# Substitutions in a nanobody against a putative acetyltransferase

Target, a putative acetyltransferase from Gammaproteobacteria: MVISIRRSQHEEGEELVAIWCRSVDATHDFLSAEYRAELEELVRSFLPEAPLWVAVNERDQPVGFMLLSGQHMDALFIDPDVRGCGVGRMLVEHALSMAPELTTNVNEQNEQAVGFYKKVGFKVTDALRWTIWGNRIRC

Starting nanobody, numbered sequentially along the chain: QVQLQESGGGLVQAGGSLRLSCKASGIFISYFILTWYRQAPGKERELVALIDPKGKPKTVDSVKGRFTISRDNVQNTVYLEMNNLKPEDTAVYYCNAFFVLSGYDYWGQGTQVTVSS

Predicted structure:
């Protein structure tokens, strides 16, 4: 799979919501059905307008996305069907090409997110903040 | 550590005004839904006002026209301007920050607002 990274397009809103839904359903089974439905509606109103970086396949179809605030990664979501293919690492590397280091907040109860950030090379700097330094990642 | 710190509460006469502030640290509020709640003694916590990431506010009918929510993403702070205060506005006011994509939220410790007749 060849992956490229670009800015999101407004027309991709539903595709990005689908990635979010599949990712959350695979990792957040603790949410009540009512809350999950309310959350999805909020996400649907947010994602089409959000300034995202999107990972796309050879057919220009989204397979993952991230939201950045400067050097801080607010969110990272990967289609569960392509997990383990390096899409998350490629998005992190893209963010590092624009800044010397990257921070994110991770809830330690989200074991999947914690595992991913450790594998990519993030280090705990306080209870909720994790960082990775640029040029540390090698292929 | 994520912290939401409310301030600006106090004692005020009916008809008076107060401005509450909620300063965030450990998160960047830019993409959060920010909400003020209140809880009067013996009552359940109730939503008062919210403001979405785009800056669109909503207020409940009981405070419409009297309370205004706003956000300052540079100062990482959300505000509640409360005008024409009434004794029934007496409560502890709480700040809440909700991140849509994670589904997690954070709460402040609350600030007391007391409106005397």
């Amino acid at each position: 799979m060849v992956i490229s990274i670009r800015r999101s397009q407004h027309e991709e809103g539903e595709e990005l919501v689908a990635i979010w839904c599949r990712s959350v359903d695979a990792t957040h089974d603790f949410l009540s059905a009512e809350y999950r439905a309310e959350l999805e509606e909020l996400v649907r109103s947010f994602l089409p307008e959000a300034p995202l970086w999107v990972a796309v396949n050879e057919r220009d179809q989204p397979v993952g996305f991230m939201l950045l605030s400067g050097q801080h990664m607010d969110a990272l979501f990967i289609d569960p069907d392509v997990r383990g293919c390096g899409v998350g690492r490629m998005l992190v590397e893209h963010a590092l090409s624009m800044a010397p280091e990257l921070t994110t907040n991770v809830n330690e109860q989200n074991e999947q997110a914690v595992g991913f950030y450790k594998k990519v090379g993030f280090k705990v700097t306080d209870a909720l903040r994790w960082t990775i330094w640029g040029n540390r990642i090698r292929c | 550590q994520v912290q939401l710190q409310e301030s600006g509460g106090g004692l005020v006469q009916a008809g008076g005004s107060l401005r509450l502030s909620c300063k965030a640290s450990g998160i960047f509020i830019s993409y959060f839904i920010l909400t003020w709640y209140r809880q009067a003694p013996g009552k359940e916590r109730e939503l008062v006002a919210l403001i979405d990431p785009k800056g669109k506010p909503k207020t409940v009918d009981s405070v419409k026209g009297r309370f205004t929510i706003s956000r300052d993403n540079v100062q990482n702070t959300v505000y509640l301007e409360m005008n024409n205060l009434k004794p029934e506005d007496t409560a502890v006011y709480y700040c809440n920050a909700f991140f849509v994509l994670s589904g997690y939220d954070y709460w402040g410790q609350g600030t007391q607002v007391t409106v005397s007749s």

All structures and binding effects described here came from computational prediction, not laboratory measurement.

Mutant 1. Phe28His+Leu101Phe was made on the starting design, the first baseline. In CDR1, Phe28 had rested on target His72; in CDR3, Leu101 had hydrogen-bonded through its backbone to target Trp20 and nestled among Val43, Phe46, Leu47, Ala75 and Phe77. Under these substitutions, predicted binding was far worse, and the baseline stood. No reliable pose emerged. A rigid ring may have overfilled the leucine's pocket, although neither change was tested alone.

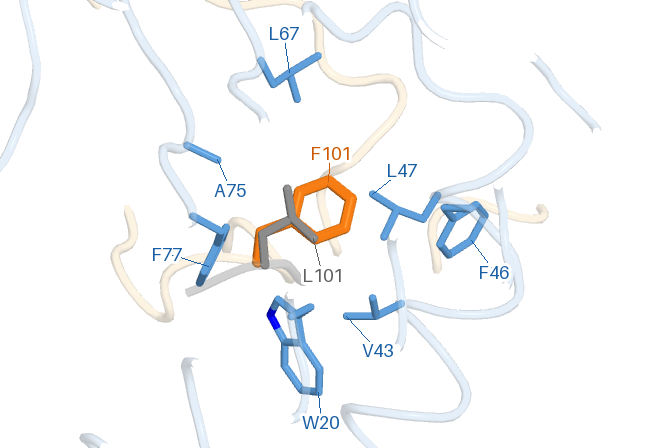
Leu101Phe among target Trp20, Val43, Phe46 and Phe77, with the old side chain gray, the new one orange and target residues blue. Throughout, dashed lines are the polar contacts of just the one model drawn; the description keeps to bonds found in a majority of the models.

Mutant 2. Tyr31Val+Phe99Val shrank two aromatics: Tyr31 (CDR1) had touched target Phe46, Pro51 and Leu67, and Phe99 (CDR3) target Leu67, Asp74 and Ala75. In simulations, the mutant bound about as favorably as the baseline and was not kept. Val31 met target Phe46 and Ala50, while Val99 only grazed Asp74 and Trp133. The pose shifted, and new contacts elsewhere perhaps offset the losses.

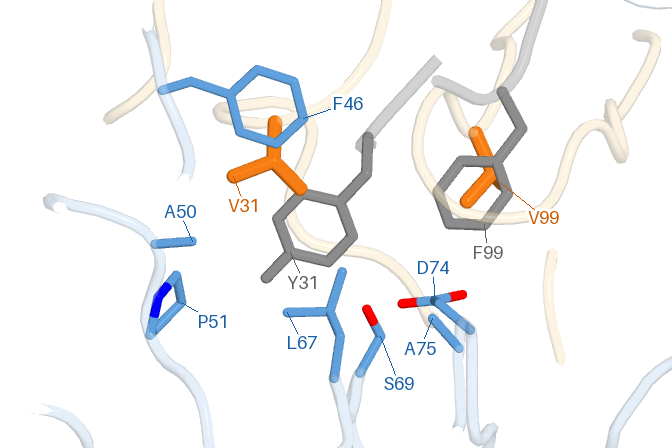
Tyr31Val+Phe99Val near target Phe46, Pro51, Leu67 and Asp74.

Mutant 3. Phe28Tyr added a hydroxyl to the ring lying on target His72. The computed verdict was detrimental, and the substitution was dropped. Tyr28 lay on target Ser69 instead, possibly a poorer resting place for the ring.

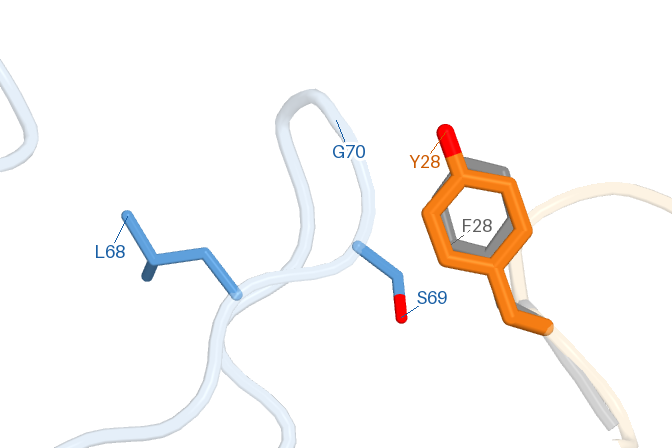
Phe28Tyr near target Leu68, Ser69 and Gly70, with the old binder laid onto the new pose.

Mutant 4. Gly103Asp replaced a CDR3 glycine whose backbone had hydrogen-bonded to target Tyr35. Against the baseline, predicted binding was weaker, so glycine stayed. Asp103 bonded to target Asn107 and Asn110, but the pose shifted and binder Leu101 lost its bond to target Trp20. The new polar contacts apparently did not repay that disturbance.

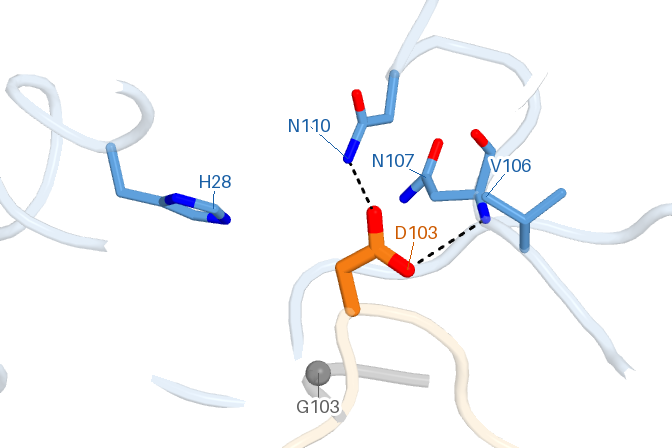
Gly103Asp near target Asn107 and Asn110, with the old binder laid onto the new pose.

Mutant 5. Ile27Val+Gly103Tyr altered a CDR1 residue brushing target Asn105 and the glycine bonded to target Tyr35. With this pair, the model suggested, the binder might well bind less avidly; it was discarded. Val27 skimmed target Ser69 and Asp74, and Tyr103 packed against Trp20, Val24, Leu31 and Leu39. The pose moved again, hinting that the loop fitted best without a side chain at 103.

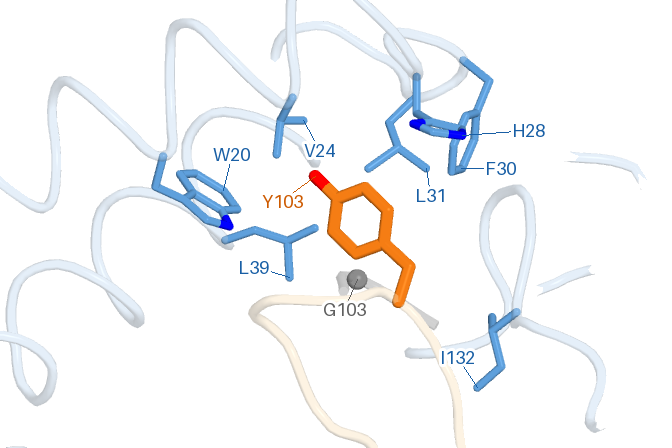
Gly103Tyr among target Trp20, Val24, Leu31 and Leu39.

Mutant 6. Phe28Tyr+Phe98Met changed the ring on target His72 and a CDR3 ring on target Leu39. Swapping these in left predicted binding much like that of the baseline, which was retained. In a shifted pose, Tyr28 packed on target Ser69 and bonded to it through the backbone, while Met98 reached target Arg136. Since Phe28Tyr alone had been harmful, the flexible methionine seemingly compensated.

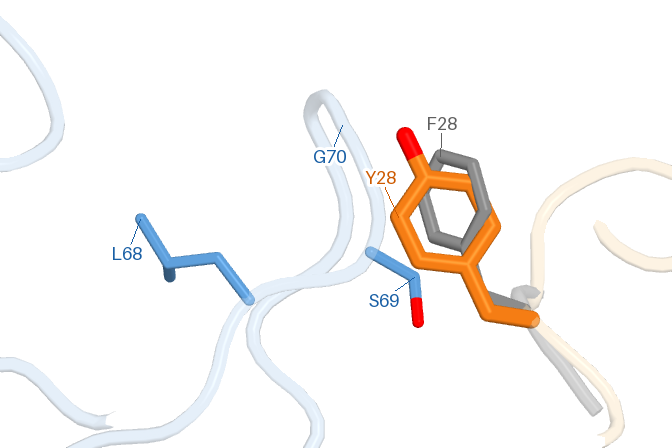
Phe28Tyr beside target Leu68, Ser69 and Gly70, with the old binder laid onto the new pose.

Mutant 7. Phe99Arg+Val100Leu changed CDR3 neighbors, the first touching target Leu67, Asp74 and Ala75, the second target Leu42 and Val43. Under this pair, predicted binding was better, and the mutant became the baseline. The pose shifted: Arg99 hydrogen-bonded to the backbones of target Asp74 and Asn105, and Leu100 added target Phe46 to its contacts. A long, positive hydrogen-bond donor plausibly suited the acidic surroundings, though the credit could not be divided.

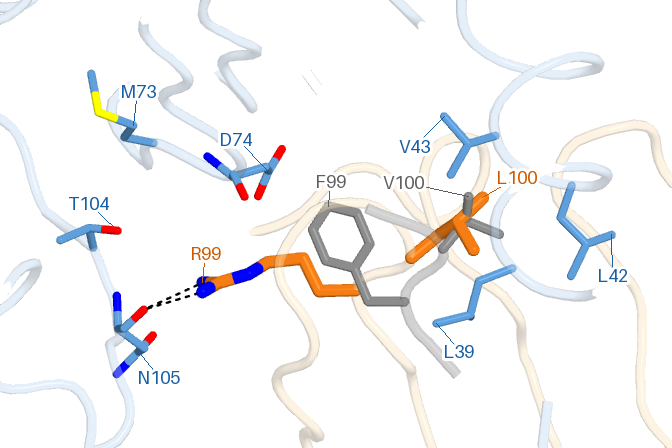
Phe99Arg+Val100Leu near target Leu42, Val43, Asp74 and Asn105.

Mutant 8. Gly26Leu+Lys54Arg involved a CDR1 glycine skirting target Ser69 and His72 and a CDR2 lysine against target Ser45. In simulations, the mutant bound about as favorably as the baseline and was set aside. Leu26 remained marginal, and Arg54 added target Leu42, while binder Phe28 lost a backbone bond to target Ser69. Gains and losses probably cancelled.

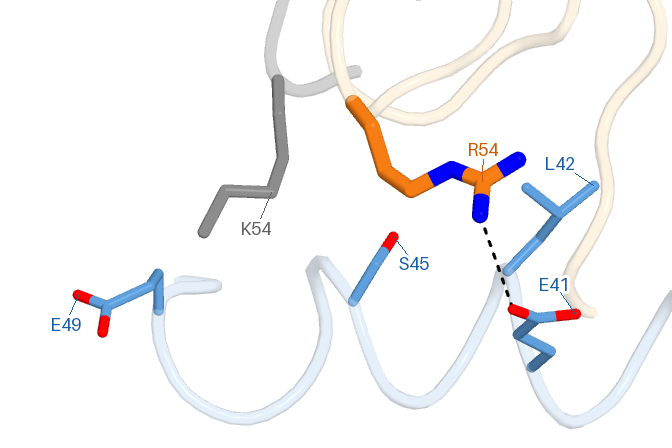
Lys54Arg near target Glu41, Leu42, Ser45 and Glu49.

Mutant 9. Asp52Ala+Pro53Tyr changed CDR2, where Asp52 had scarcely reached target Leu42 and Pro53 had sat on target Phe46. The computed verdict was strongly detrimental, and both were dropped. Ala52 stayed peripheral, and Tyr53 covered target Ser45 and Phe46. These contacts did not explain the decline.

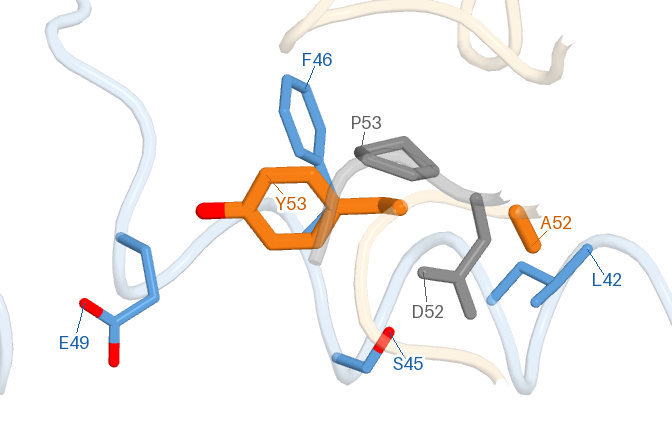
Asp52Ala+Pro53Tyr near target Leu42, Ser45 and Phe46.

Mutant 10. Gly103Ala+Tyr104Trp enlarged two CDR3 residues. The glycine now lay lightly against target Asn107 and Trp133, and the tyrosine along target Asn105, Val106 and Asn107. Relative to the baseline, predicted binding was much weaker, and the pair was rejected. The model found no dependable pose. Even a methyl at 103 may have strained the loop, but the tryptophan could have contributed.

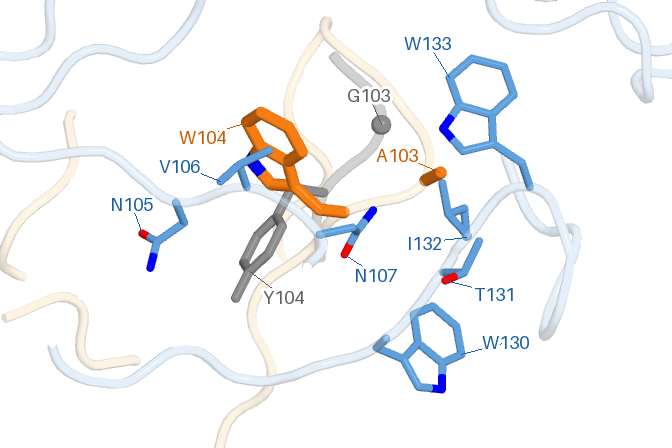
Gly103Ala+Tyr104Trp near target Asn105, Asn107 and Trp133, with the mutant laid onto the earlier design's pose.

Mutant 11. Phe32Gly removed a CDR1 ring lying against target Asp74. With it, the model suggested, the binder might well bind more avidly, and this became the baseline. Gly32 made no lasting contact, and binder Arg99 lost its hold on target Asp74. However, binder Phe28 gained target Pro51 and Leu67, and binder Tyr31 gained target Ala50. Removing a bulky ring beside a carboxylate perhaps let CDR1 settle more comfortably.

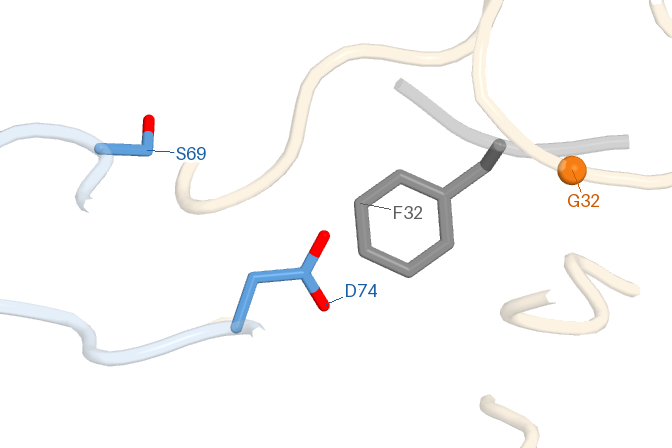
Phe32Gly near target Ser69 and Asp74.

Mutant 12. Gly32Tyr+Pro53Phe put rings in place of the noncontacting glycine and the proline on target Phe46. Swapping them in gave a binder predicted to match the baseline roughly, and it was not adopted. Tyr32 hydrogen-bonded to target Asp74 and Phe53 spanned target Ser45 and Phe46, but the recently gained CDR1 contacts disappeared. The two substitutions may have had opposing effects.

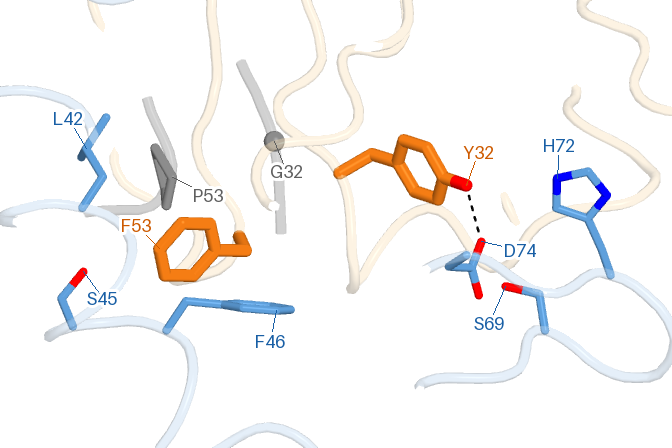
Gly32Tyr+Pro53Phe near target Ser45, Phe46 and Asp74.

Mutant 13. Pro53Lys+Tyr104Trp replaced the proline on target Phe46 and a tyrosine that now touched target Asn105 and Val106 and hydrogen-bonded to Arg129. Under these substitutions, predicted binding was worse, and neither was kept. Lys53 lay over target Ser45 and Phe46, while Trp104 traded the Arg129 bond for one to the Asn105 backbone. That exchange, or a charge against a hydrophobic ring, may have been costly.

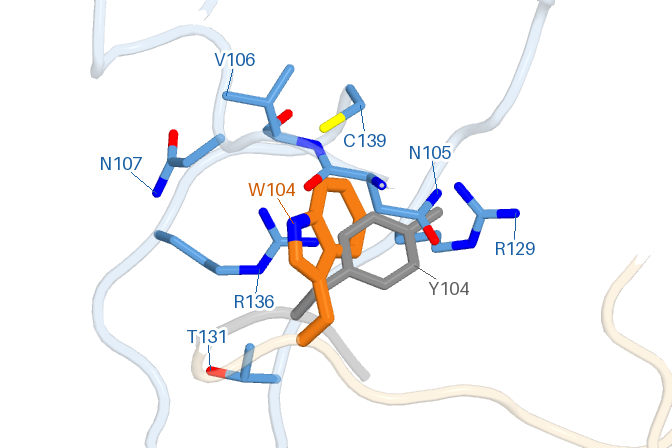
Tyr104Trp beside target Asn105, Val106 and Arg129.

Mutant 14. Tyr31Trp+Leu100Arg altered two residues flanking target Phe46; Tyr31 had also touched target Ala50, Pro51 and Leu67, and Leu100 target Leu42. In simulations, the mutant bound far less favorably than the baseline and was discarded. No trustworthy pose resulted. Burying arginine against a nonpolar helix face was a likely penalty, as was crowding by tryptophan.

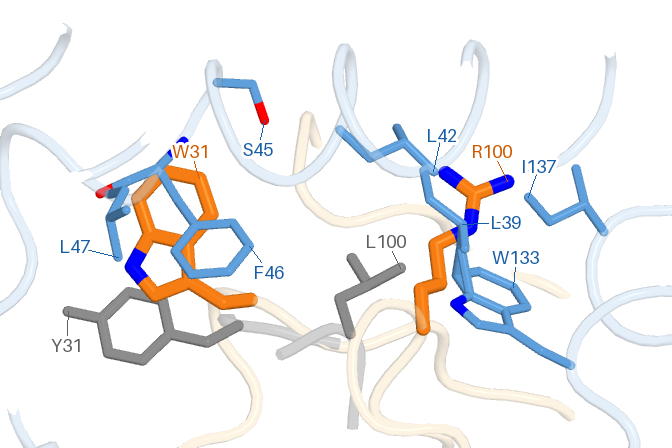
Tyr31Trp+Leu100Arg near target Leu42, Phe46 and Leu47, with the mutant laid onto the earlier design's pose.

Mutant 15. Pro53Phe+Leu100Val replaced the proline on target Phe46 and returned position 100, then on target Leu42 and Phe46, to its original residue. The computed verdict was beneficial, making this the baseline. Phe53 covered target Ser45 and Phe46, Val100 touched target Leu42, Val43 and Phe46, and binder Ile33 gained target Leu42. An aromatic ring and a compact valine probably fitted the helix well together, though neither was isolated.

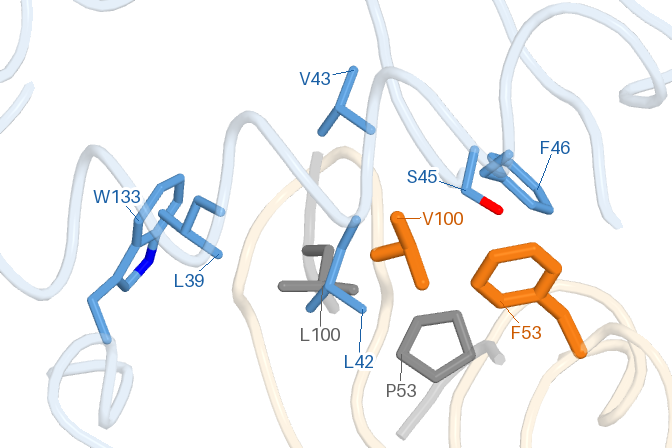
Pro53Phe+Leu100Val along target Leu42, Val43, Ser45 and Phe46.

Mutant 16. Phe53Val+Gly103Asp changed the ring over target Ser45 and Phe46 and the glycine bordering target Tyr35, Thr131, Ile132 and Trp133. Against the baseline, predicted binding was weaker, and the pair was dropped. Val53 retained only target Phe46, while Asp103 hydrogen-bonded to target Tyr35 and lay against Leu39. Reduced helix coverage and the loss of glycine could both have mattered.

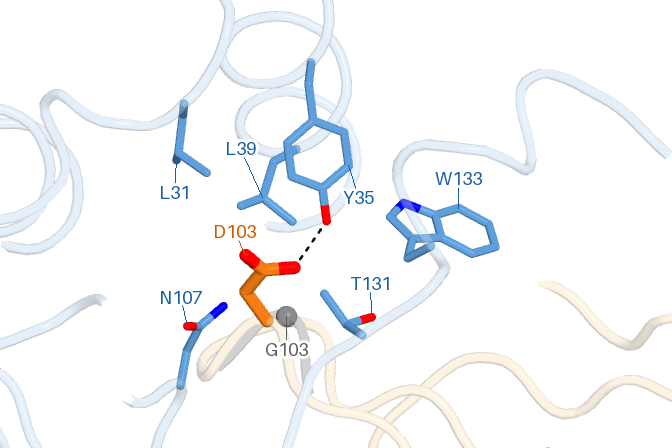
Gly103Asp near target Leu31, Tyr35, Leu39 and Trp133.

Mutant 17. Tyr104Arg replaced the ring resting on target Asn105. With it, the binder was expected to bind much as before, so tyrosine stayed. Arg104 lay along target Asn105 and Val106, suggesting that a long aliphatic stem could stand in for the ring.

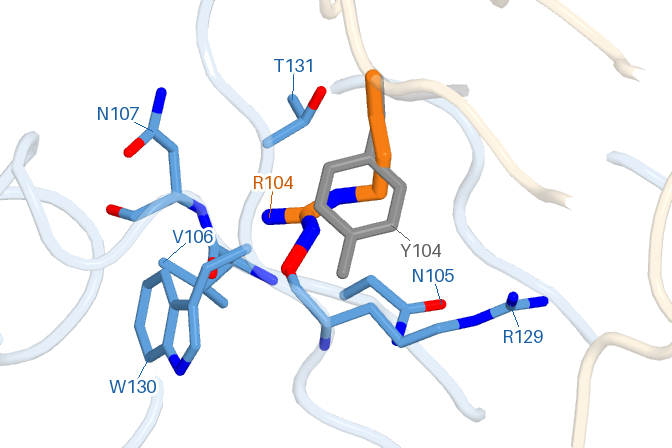
Tyr104Arg beside target Asn105, Val106 and Arg129.

Mutant 18. Gly32Tyr, this time alone, filled the CDR1 position that lacked a stable contact. Swapping it in produced a weaker predicted binder, which was not kept. Tyr32 packed against and hydrogen-bonded to target Asp74, but binder Arg99 lost its salt bridge to that residue. The ring probably competed with arginine for the carboxylate.

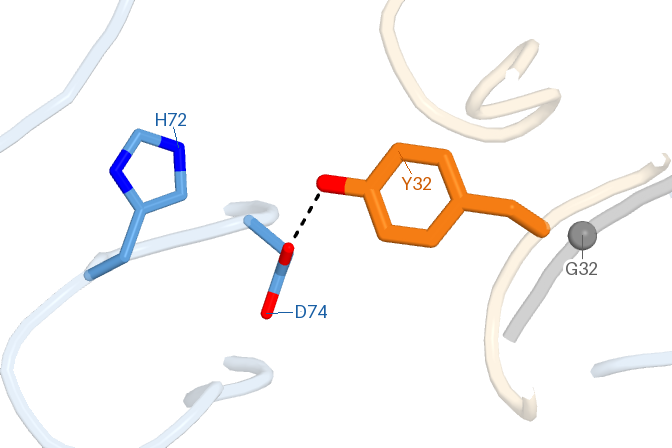
Gly32Tyr beside target His72 and Asp74.

The best design was mutant 15, carrying Phe32Gly+Pro53Phe+Phe99Arg relative to the start. It was predicted to bind far better than the starting nanobody, with a confidently modelled interface.

Final sequence: QVQLQESGGGLVQAGGSLRLSCKASGIFISYGILTWYRQAPGKERELVALIDFKGKPKTVDSVKGRFTISRDNVQNTVYLEMNNLKPEDTAVYYCNAFRVLSGYDYWGQGTQVTVSS

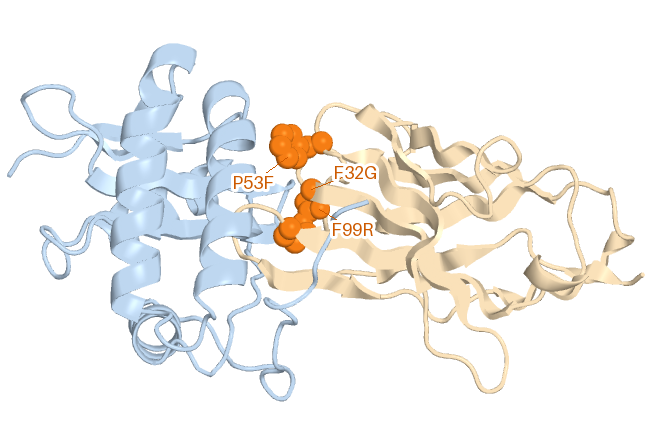
The whole final complex, with the target pale blue, the binder pale orange and side chains that differ from the start shown as orange spheres.

The predictions favored nonpolar coverage of the target helix bearing Leu39, Leu42, Val43 and Phe46. On the binder, this meant leucine at 101, anchored by its backbone to target Trp20, a modest aliphatic residue at 100 and phenylalanine at 53, supported by Tyr31, Ile33 and Phe98. At the polar edge, they favored binder Arg99 paired with target Asp74, and binder Phe28 beside target Ser69. Binder position 104 accepted tyrosine or arginine, and positions 32 and 103 did best as glycine.

The predictions argued against a ring at binder position 32 and every side chain tried at 103, even those that added hydrogen bonds. Less certainly, because these changes came in pairs, they disfavored extra bulk at 31 or 101, tryptophan at 104 and positive charge at 53 or 100.